# Side-chain replacements in a nanobody against a Desulfosarcina WGR domain-containing protein

The target, a WGR domain-containing protein from Desulfosarcina: MTEIAAVKIKKPRQLSLFPEIICSAYLVATESPRSAFYRIWIEANAGLFMVCKESGGNDKVIDQRAWSFDSLEDARKLFDRKVKSKSNPDRKSPRKYTIVYNI

The starting nanobody, numbered sequentially along its chain: QVQLQESGGGLVAAGGSLRLSCAASGNFGIIILMGWYRQAPGKERELVASILINGLTSYADSVKGRFTISRDNAKNTVYLAMASLKPEDTAVYYCAANDADSREVGLSGRGSYPYWGQGTQVTVSS

The two are predicted to dock like this:
Amino acid sequence: MTEIAAVKIKKPRQLSLFPEIICSAYLVATESPRSAFYRIWIEANAGLFMVCKESGGNDKVIDQRAWSFDSLEDARKLFDRKVKSKSNPDRKSPRKYTIVYNI
Amino acid sequence: QVQLQESGGGLVAAGGSLRLSCAASGNFGIIILMGWYRQAPGKERELVASILINGLTSYADSVKGRFTISRDNAKNTVYLAMASLKPEDTAVYYCAANDADSREVGLSGRGSYPYWGQGTQVTVSS
Repeated sequence: MTEIAAVKIKKPRQLSLFPEIICSAYLVATESPRSAFYRIWIEANAGLFMVCKESGGNDKVIDQRAWSFDSLEDARKLFDRKVKSKSNPDRKSPRKYTIVYNI
Repeated sequence: QVQLQESGGGLVAAGGSLRLSCAASGNFGIIILMGWYRQAPGKERELVASILINGLTSYADSVKGRFTISRDNAKNTVYLAMASLKPEDTAVYYCAANDADSREVGLSGRGSYPYWGQGTQVTVSS
């Protein structure tokens, strides 16, 4: 676990719109050339469960994706799979992600 | 099937402003992603801005700080506020949308959108 004392975890977006953040994970690959990051979360919105992802490096978002599901169970499966895949210590990628938080 | 109708295009002097609107109508599920693309003569269509139903946005580097995308989810309408317009912004602007039948959507790259409007011309004179 790397240092997290300076990291300020934002509150879920409970007041901006109808979406509700159900779970969230933030991963970093500090040993990568661009200090890669990977942020993923599930929110309920408009009758859907959405898995949302932002990733990039050098504090710049490069890729943003979302997946929509009719059930939380299916959204949770994708969320868990993505987190497990990115944090797998045996991955062949030079980007070895460490979980900063998973809540 | 979704129909998209753009409005708000026209002729404007450099440095000016325009606001584009695009309303979705027809028989469709929840519209999860809406976006604006543009195409100048002889050029490939390029992403200008996109907005997810939860308010996440993406902008092309060439328009950051000058253009703002927003949406009204109750009306299934997306807007593009265009300020500090330059002659190189001259193009046909197209509205695009993805509904919930699309399992995965990308905001920041060239995406595959199933629904497109007819386009509205924006011309910026020098």

Every structure and binding outcome here comes from computation, not experiment.

Trial 1. The first replacements were L52->G + T57->V + S58->I. Binder L52 had rested on target M50 and A66, the T57 backbone had hydrogen-bonded to target Q64, and S58 had grazed Q64. As a result of the three, much predicted affinity was lost. No dependable complex emerged; removing the leucine may have left a hollow, but no replacement was isolated.

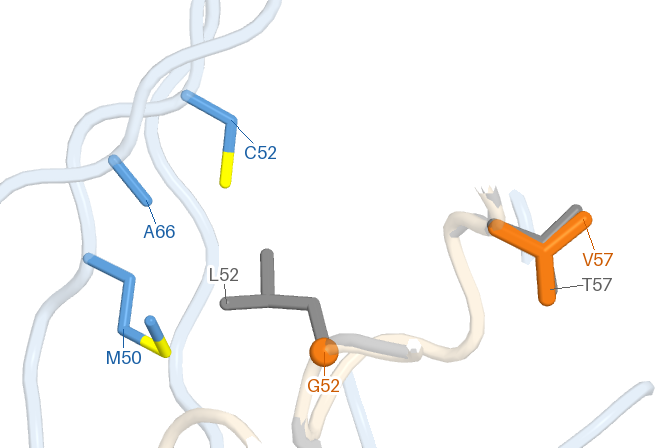
L52->G + T57->V overlaid on the earlier pose near target M50, C52 and A66, with old side chains gray, new ones orange and target residues blue. Throughout, dashed lines are the polar contacts of just the one model drawn; some don't hold up in repeat predictions, and the text doesn't count them.

Trial 2. In I32->A + N54->Y + E104->M, binder I32 had brushed target L48 and S68, N54 had hydrogen-bonded to target E43, and E104 had bonded to target R65 and W67. The effect on binding was a probable severe impairment. The variant could not be placed reliably, perhaps because methionine cannot form a salt bridge and tyrosine far outsizes asparagine.

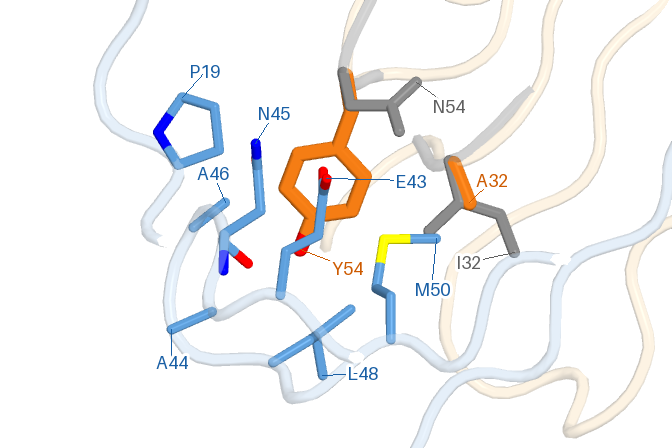
N54->Y + I32->A overlaid on the earlier pose near target E43, L48 and M50.

Trial 3. G55->Q + A100->K + E104->D altered a binder glycine without steady contacts, an alanine skimming target L48 and S68, and the glutamate paired with target R65. Predicted binding worsened sharply, leaving the pose uncertain. Aspartate keeps the charge but may fall short of R65, though either other replacement could be responsible.

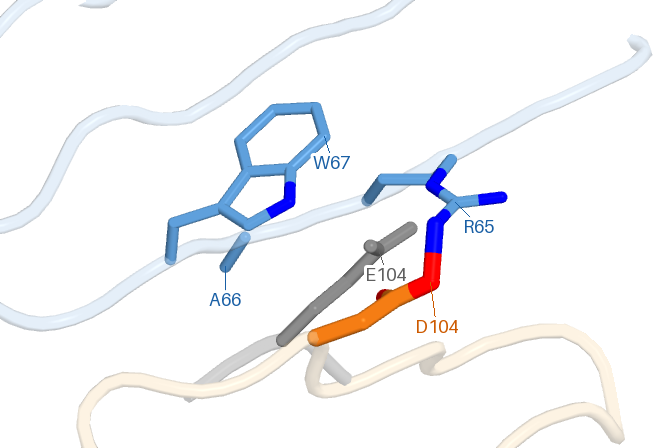
E104->D beside target R65, A66 and W67.

Trial 4. Binder G106, lightly touching target Q64 and R65, underwent G106->P. Modelling indicated that this greatly weakened binding, with no settled pose. The flanking binder residues, V105 and L107, had paired their backbones with target A66 and Q64, and proline's ring probably distorted that stretch.

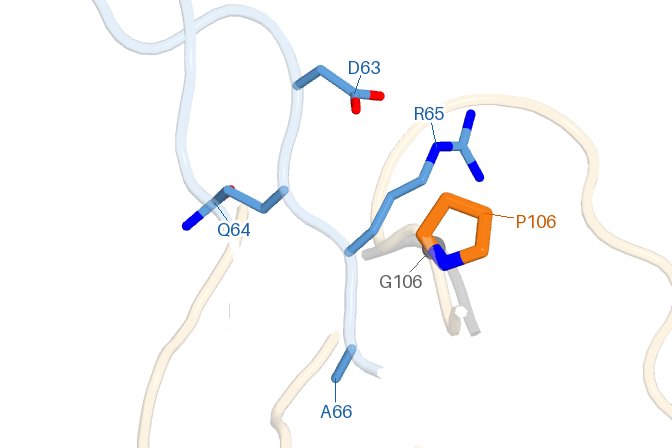
G106->P overlaid on the earlier pose along target D63 to A66.

Trial 5. L52->I + A100->I changed the binder leucine on target M50 and A66 and the alanine near target L48 and S68. With this pair, affinity was expected to decrease steeply. No credible complex formed; branching close to the backbone may have crowded either site.

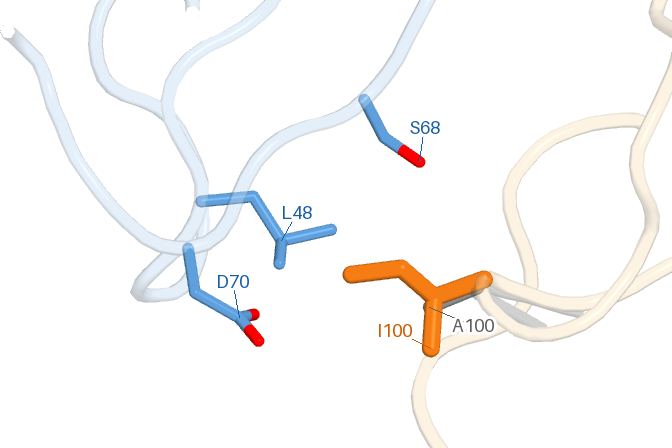
A100->I overlaid on the earlier pose near target L48, S68 and D70.

Trial 6. S108->T replaced a binder serine hydrogen-bonded to the backbone of target I62 and Q64. Tighter binding was computed, and the variant became the running best. Threonine hydrogen-bonded to target D63 and packed against D63 and Q64, so it probably helped by keeping a hydroxyl while adding a methyl group.

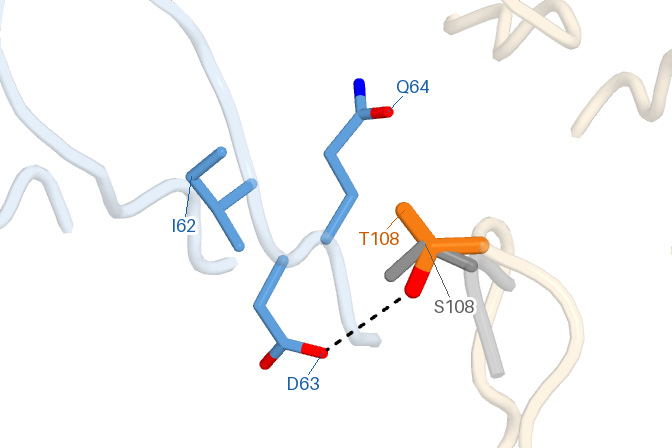
S108->T beside target I62, D63 and Q64.

Trial 7. I32->V shortened a binder side chain at the fringe of target L48, M50 and S68. As a result, predicted affinity was neither gained nor lost, and I32 stayed. Valine made the same faint contacts, suggesting that the extra carbon mattered little, although binder L56 left target W41.

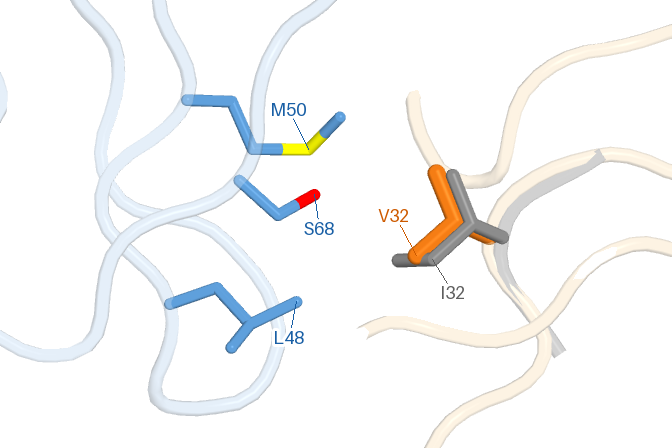
I32->V near target L48, M50 and S68.

Trial 8. S58->H replaced a binder serine that by now hydrogen-bonded to target Q64. The verdict was a probable improvement in binding, and H58 joined the running best. Histidine kept the bond while the pose shifted: binder N27 reached the backbone of target K8 and K10, and binder I53 met target L15, at the cost of packing on target A46 and M50. The benefit may have come from this repositioning.

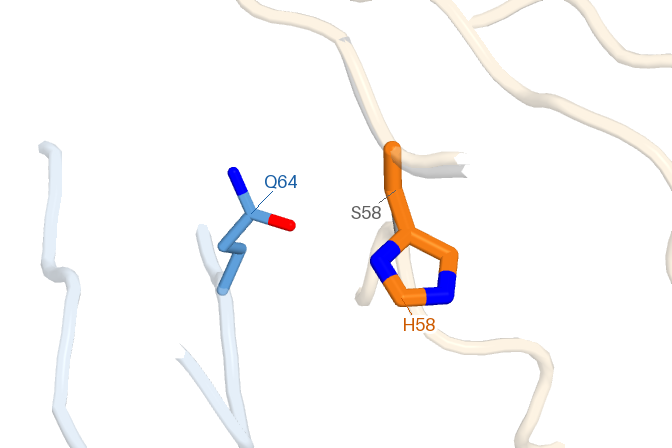
S58->H beside target Q64, with the old binder overlaid on the new pose.

Trial 9. In D99->G + R103->E, binder D99 had formed a salt bridge with target K10, and R103 had paired its backbone with target S68. Modelled binding worsened greatly, and no reliable arrangement was found. The lost salt bridge is a doubtful explanation, since other variants shed it harmlessly; glycine's flexibility or the charge reversal may have unsettled CDR3.

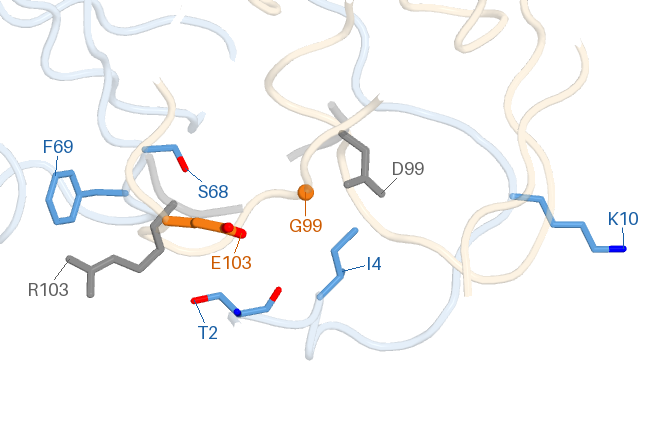
R103->E + D99->G near target K10, S68 and F69.

Trial 10. Binder G29, which shared a backbone hydrogen bond with target R13, underwent G29->D. This left predicted binding about as it was, and G29 stayed. Aspartate added packing and a salt bridge to R13, but bridges from binder D61 to target K60 and binder D99 to target K10 disappeared, possibly cancelling the gain.

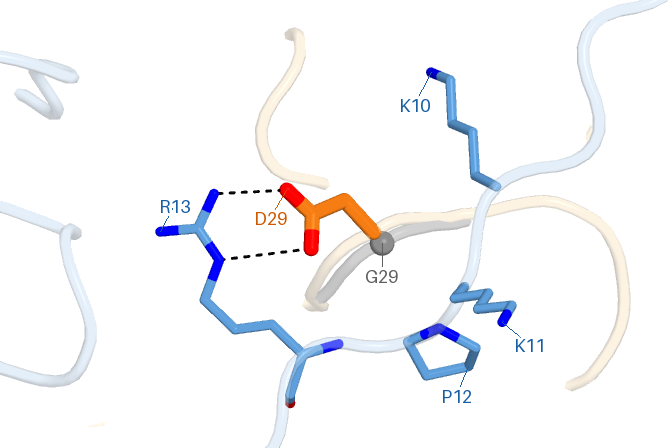
G29->D beside target K10 to R13.

Trial 11. L56->K replaced the binder leucine lying against target W41. With lysine, affinity was expected to decrease drastically. The complex lost definition, probably because a flexible, charged side chain covered the tryptophan ring less well than a compact hydrophobic one.

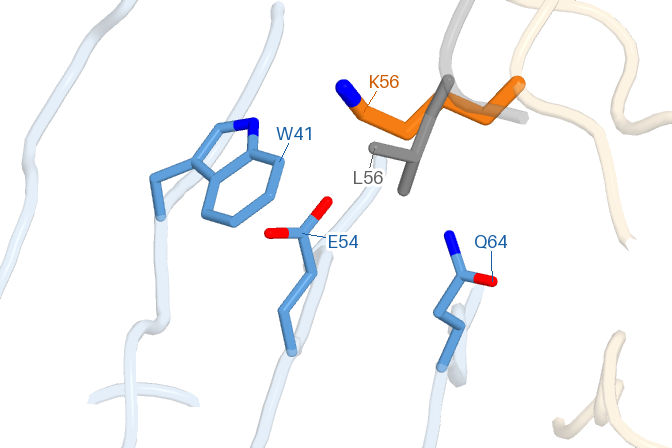
L56->K near target W41, E54 and Q64.

Trial 12. R110->P changed a binder arginine in slight contact with target D63 and R65. Much weaker binding was computed. Proline made no lasting contact, and the pose moved, restoring some packing on target M50 but detaching binder N27 and I53 from target K8, K10 and L15. An altered CDR3 shape may have displaced the whole binder.

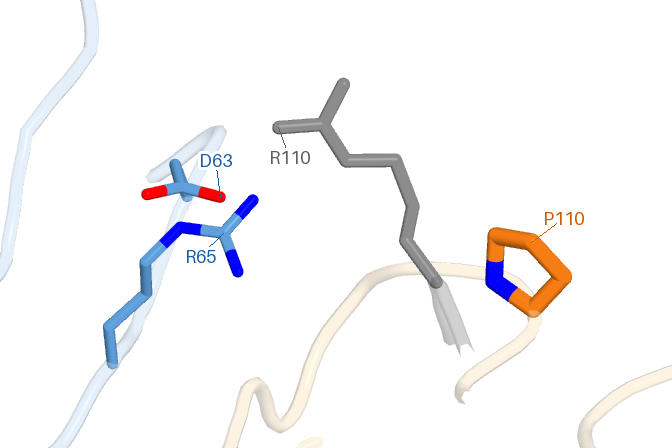
R110->P near target D63 and R65.

Trial 13. L52->Y + H58->I replaced the binder's contact with target A66 and one of its hydrogen bonds to target Q64. As a result, predicted affinity fell heavily, with no trustworthy pose. Isoleucine's side chain cannot hydrogen-bond and tyrosine may have been too bulky, but their effects were not separated.

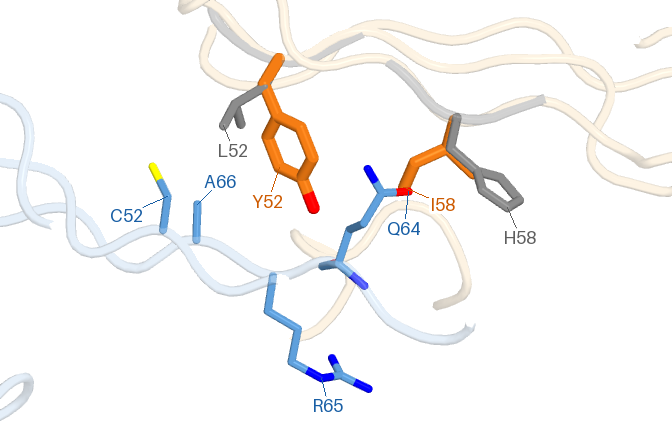
L52->Y + H58->I overlaid on the earlier pose near target Q64, R65 and A66.

Trial 14. L52->I + L56->E + T57->N changed binder residues touching target A66, W41 and Q64, respectively. The outcome for binding was a probable major impairment, and the binder's placement was unresolved. Like lysine before it, glutamate may have suited W41 poorly, and it could also have repelled nearby target E54.

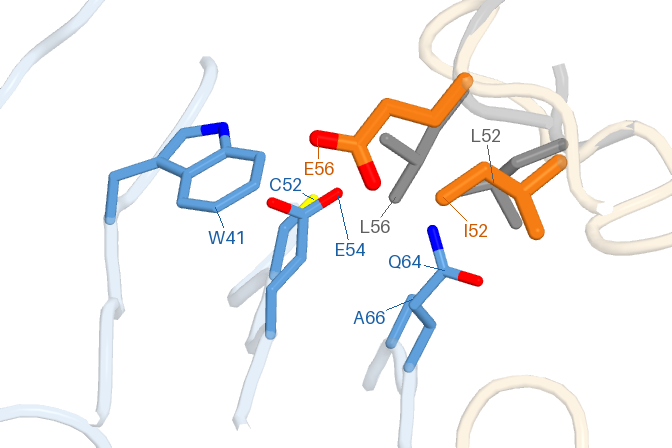
L56->E + L52->I overlaid on the earlier pose near target W41, E54 and A66.

Trial 15. In G29->D + I32->V + G106->I, binder G29 had bonded to the target R13 backbone, I32 had rested on target L48, and G106 had grazed target Q64 and R65. Predicted binding improved, and all three entered the running best. D29 formed a salt bridge with R13, V32 made only faint contacts, and I106 packed against R65. The first two replacements had been neutral alone, which hints at isoleucine's added surface without proving it.

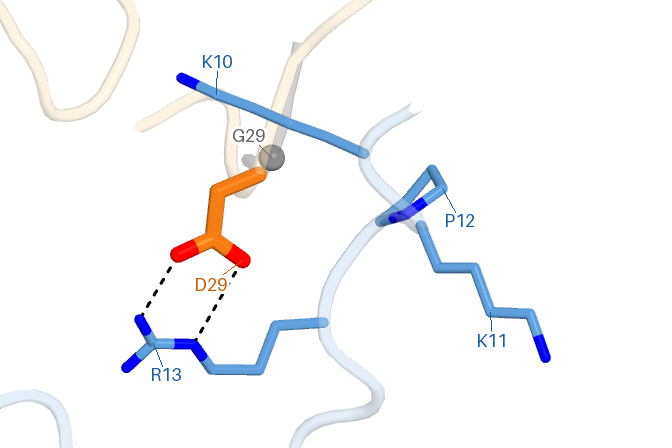
G29->D beside target K10 to R13.

Trial 16. In F28->M + I30->S + L107->T, binder F28 had packed against target P12, I30 against target R13 and L15, and L107 against target Q64 and R65. By the prediction, these replacements greatly weakened binding. M28 and S30 kept only glancing contacts, and binder D29 and T57 lost backbone bonds. T107 added hydrogen bonds to Q64, which apparently could not repay the lost packing.

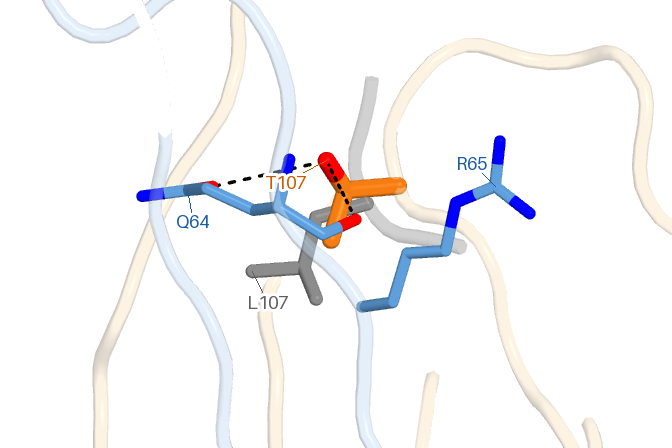
L107->T beside target Q64 and R65.

Trial 17. V105->Y + P114->A changed a binder valine backbone-bonded to and resting on target A66, and a proline with no persistent target contact. With both, affinity was expected to increase, and the variant became the running best. Y105 kept the backbone bond, spread across target A66, W67 and S68, and hydrogen-bonded to S68. That coverage is the likelier cause, though A114, still out of contact, could have acted through loop shape.

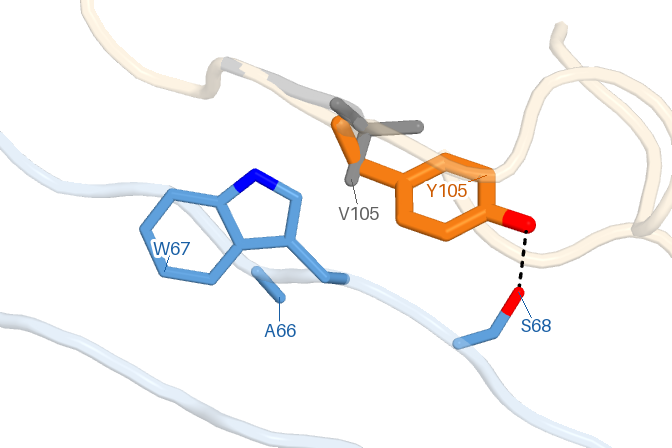
V105->Y along target A66, W67 and S68.

Trial 18. D29->G + Y105->V reverted the binder residues engaging target R13 and target A66 to S68. Weaker binding was computed, so D29 and Y105 stayed. G29 lost touch with the target, V105 held only A66, and the shifted pose pulled binder N27 off target K8 and K10. New packing on target A46 and L48 apparently did not compensate.

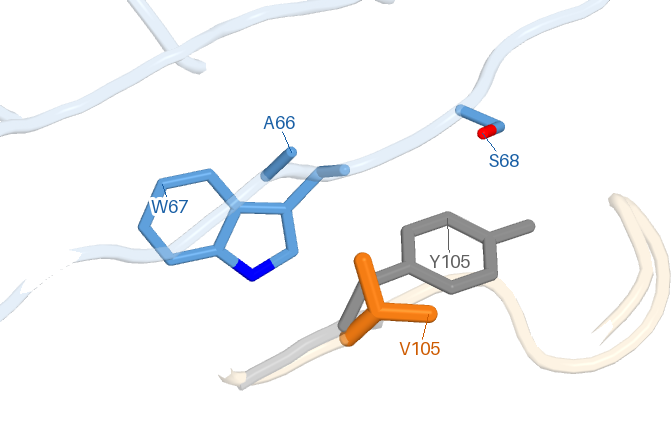
Y105->V along target A66, W67 and S68.

Trial 19. N27->S replaced a binder asparagine hydrogen-bonded to the backbone of target K8 and K10. As a result, predicted affinity hardly moved, and N27 stayed. Serine kept the K10 bond, and binder F28 regained packing on target P12, perhaps offsetting the loss at K8.

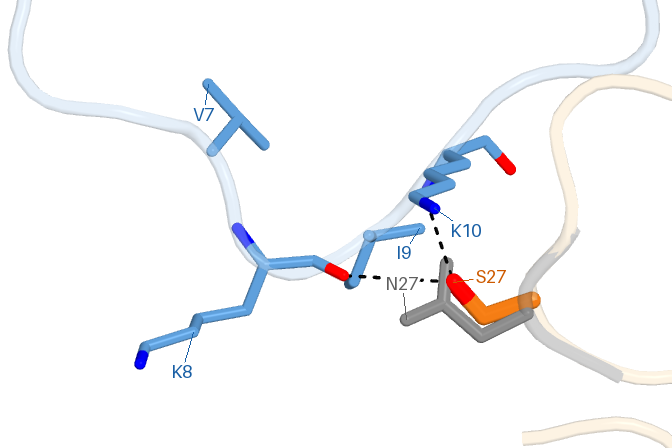
N27->S beside target V7 to K10.

The best design overall came from trial 17 and was predicted to bind far better than the start. It carried G29->D + I32->V + S58->H + V105->Y + P114->A + G106->I + S108->T.

Its sequence: QVQLQESGGGLVAAGGSLRLSCAASGNFDIIVLMGWYRQAPGKERELVASILINGLTHYADSVKGRFTISRDNAKNTVYLAMASLKPEDTAVYYCAANDADSREYILTGRGSYAYWGQGTQVTVSS

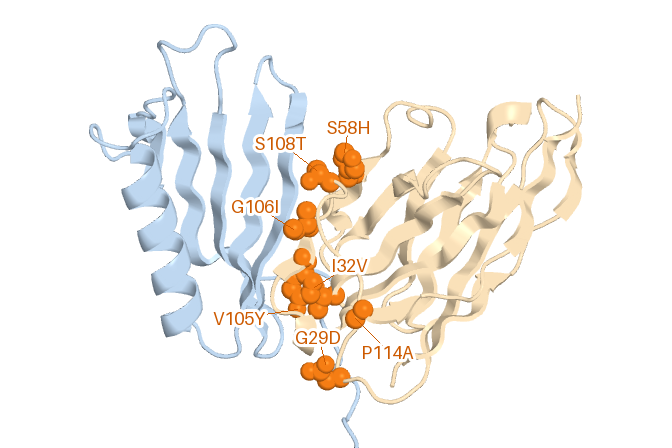
The final complex, with the target pale blue, the binder pale orange and side chains differing from the start as orange spheres.

The predictions favor a CDR3 that runs along the target strand from D63 to S68, with backbone bonds from binder positions 103, 105 and 107. On that scaffold they favor glutamate at 104 for target R65 and W67, tyrosine at 105, hydrophobic side chains at 106 and 107, and threonine at 108. In CDR2 they favor leucines at 52 and 56 against target A66 and W41, asparagine at 54 for target E43, and histidine at 58 for target Q64. CDR1 holds the target loop from K8 to L15, with a small polar residue at 27, aspartate at 29 and isoleucine at 30, although preferences seen only in combined replacements remain tentative. The predictions disfavor proline at binder 106 or 110, charge at 56 and, less certainly, trading hydrophobic packing for extra hydrogen bonds.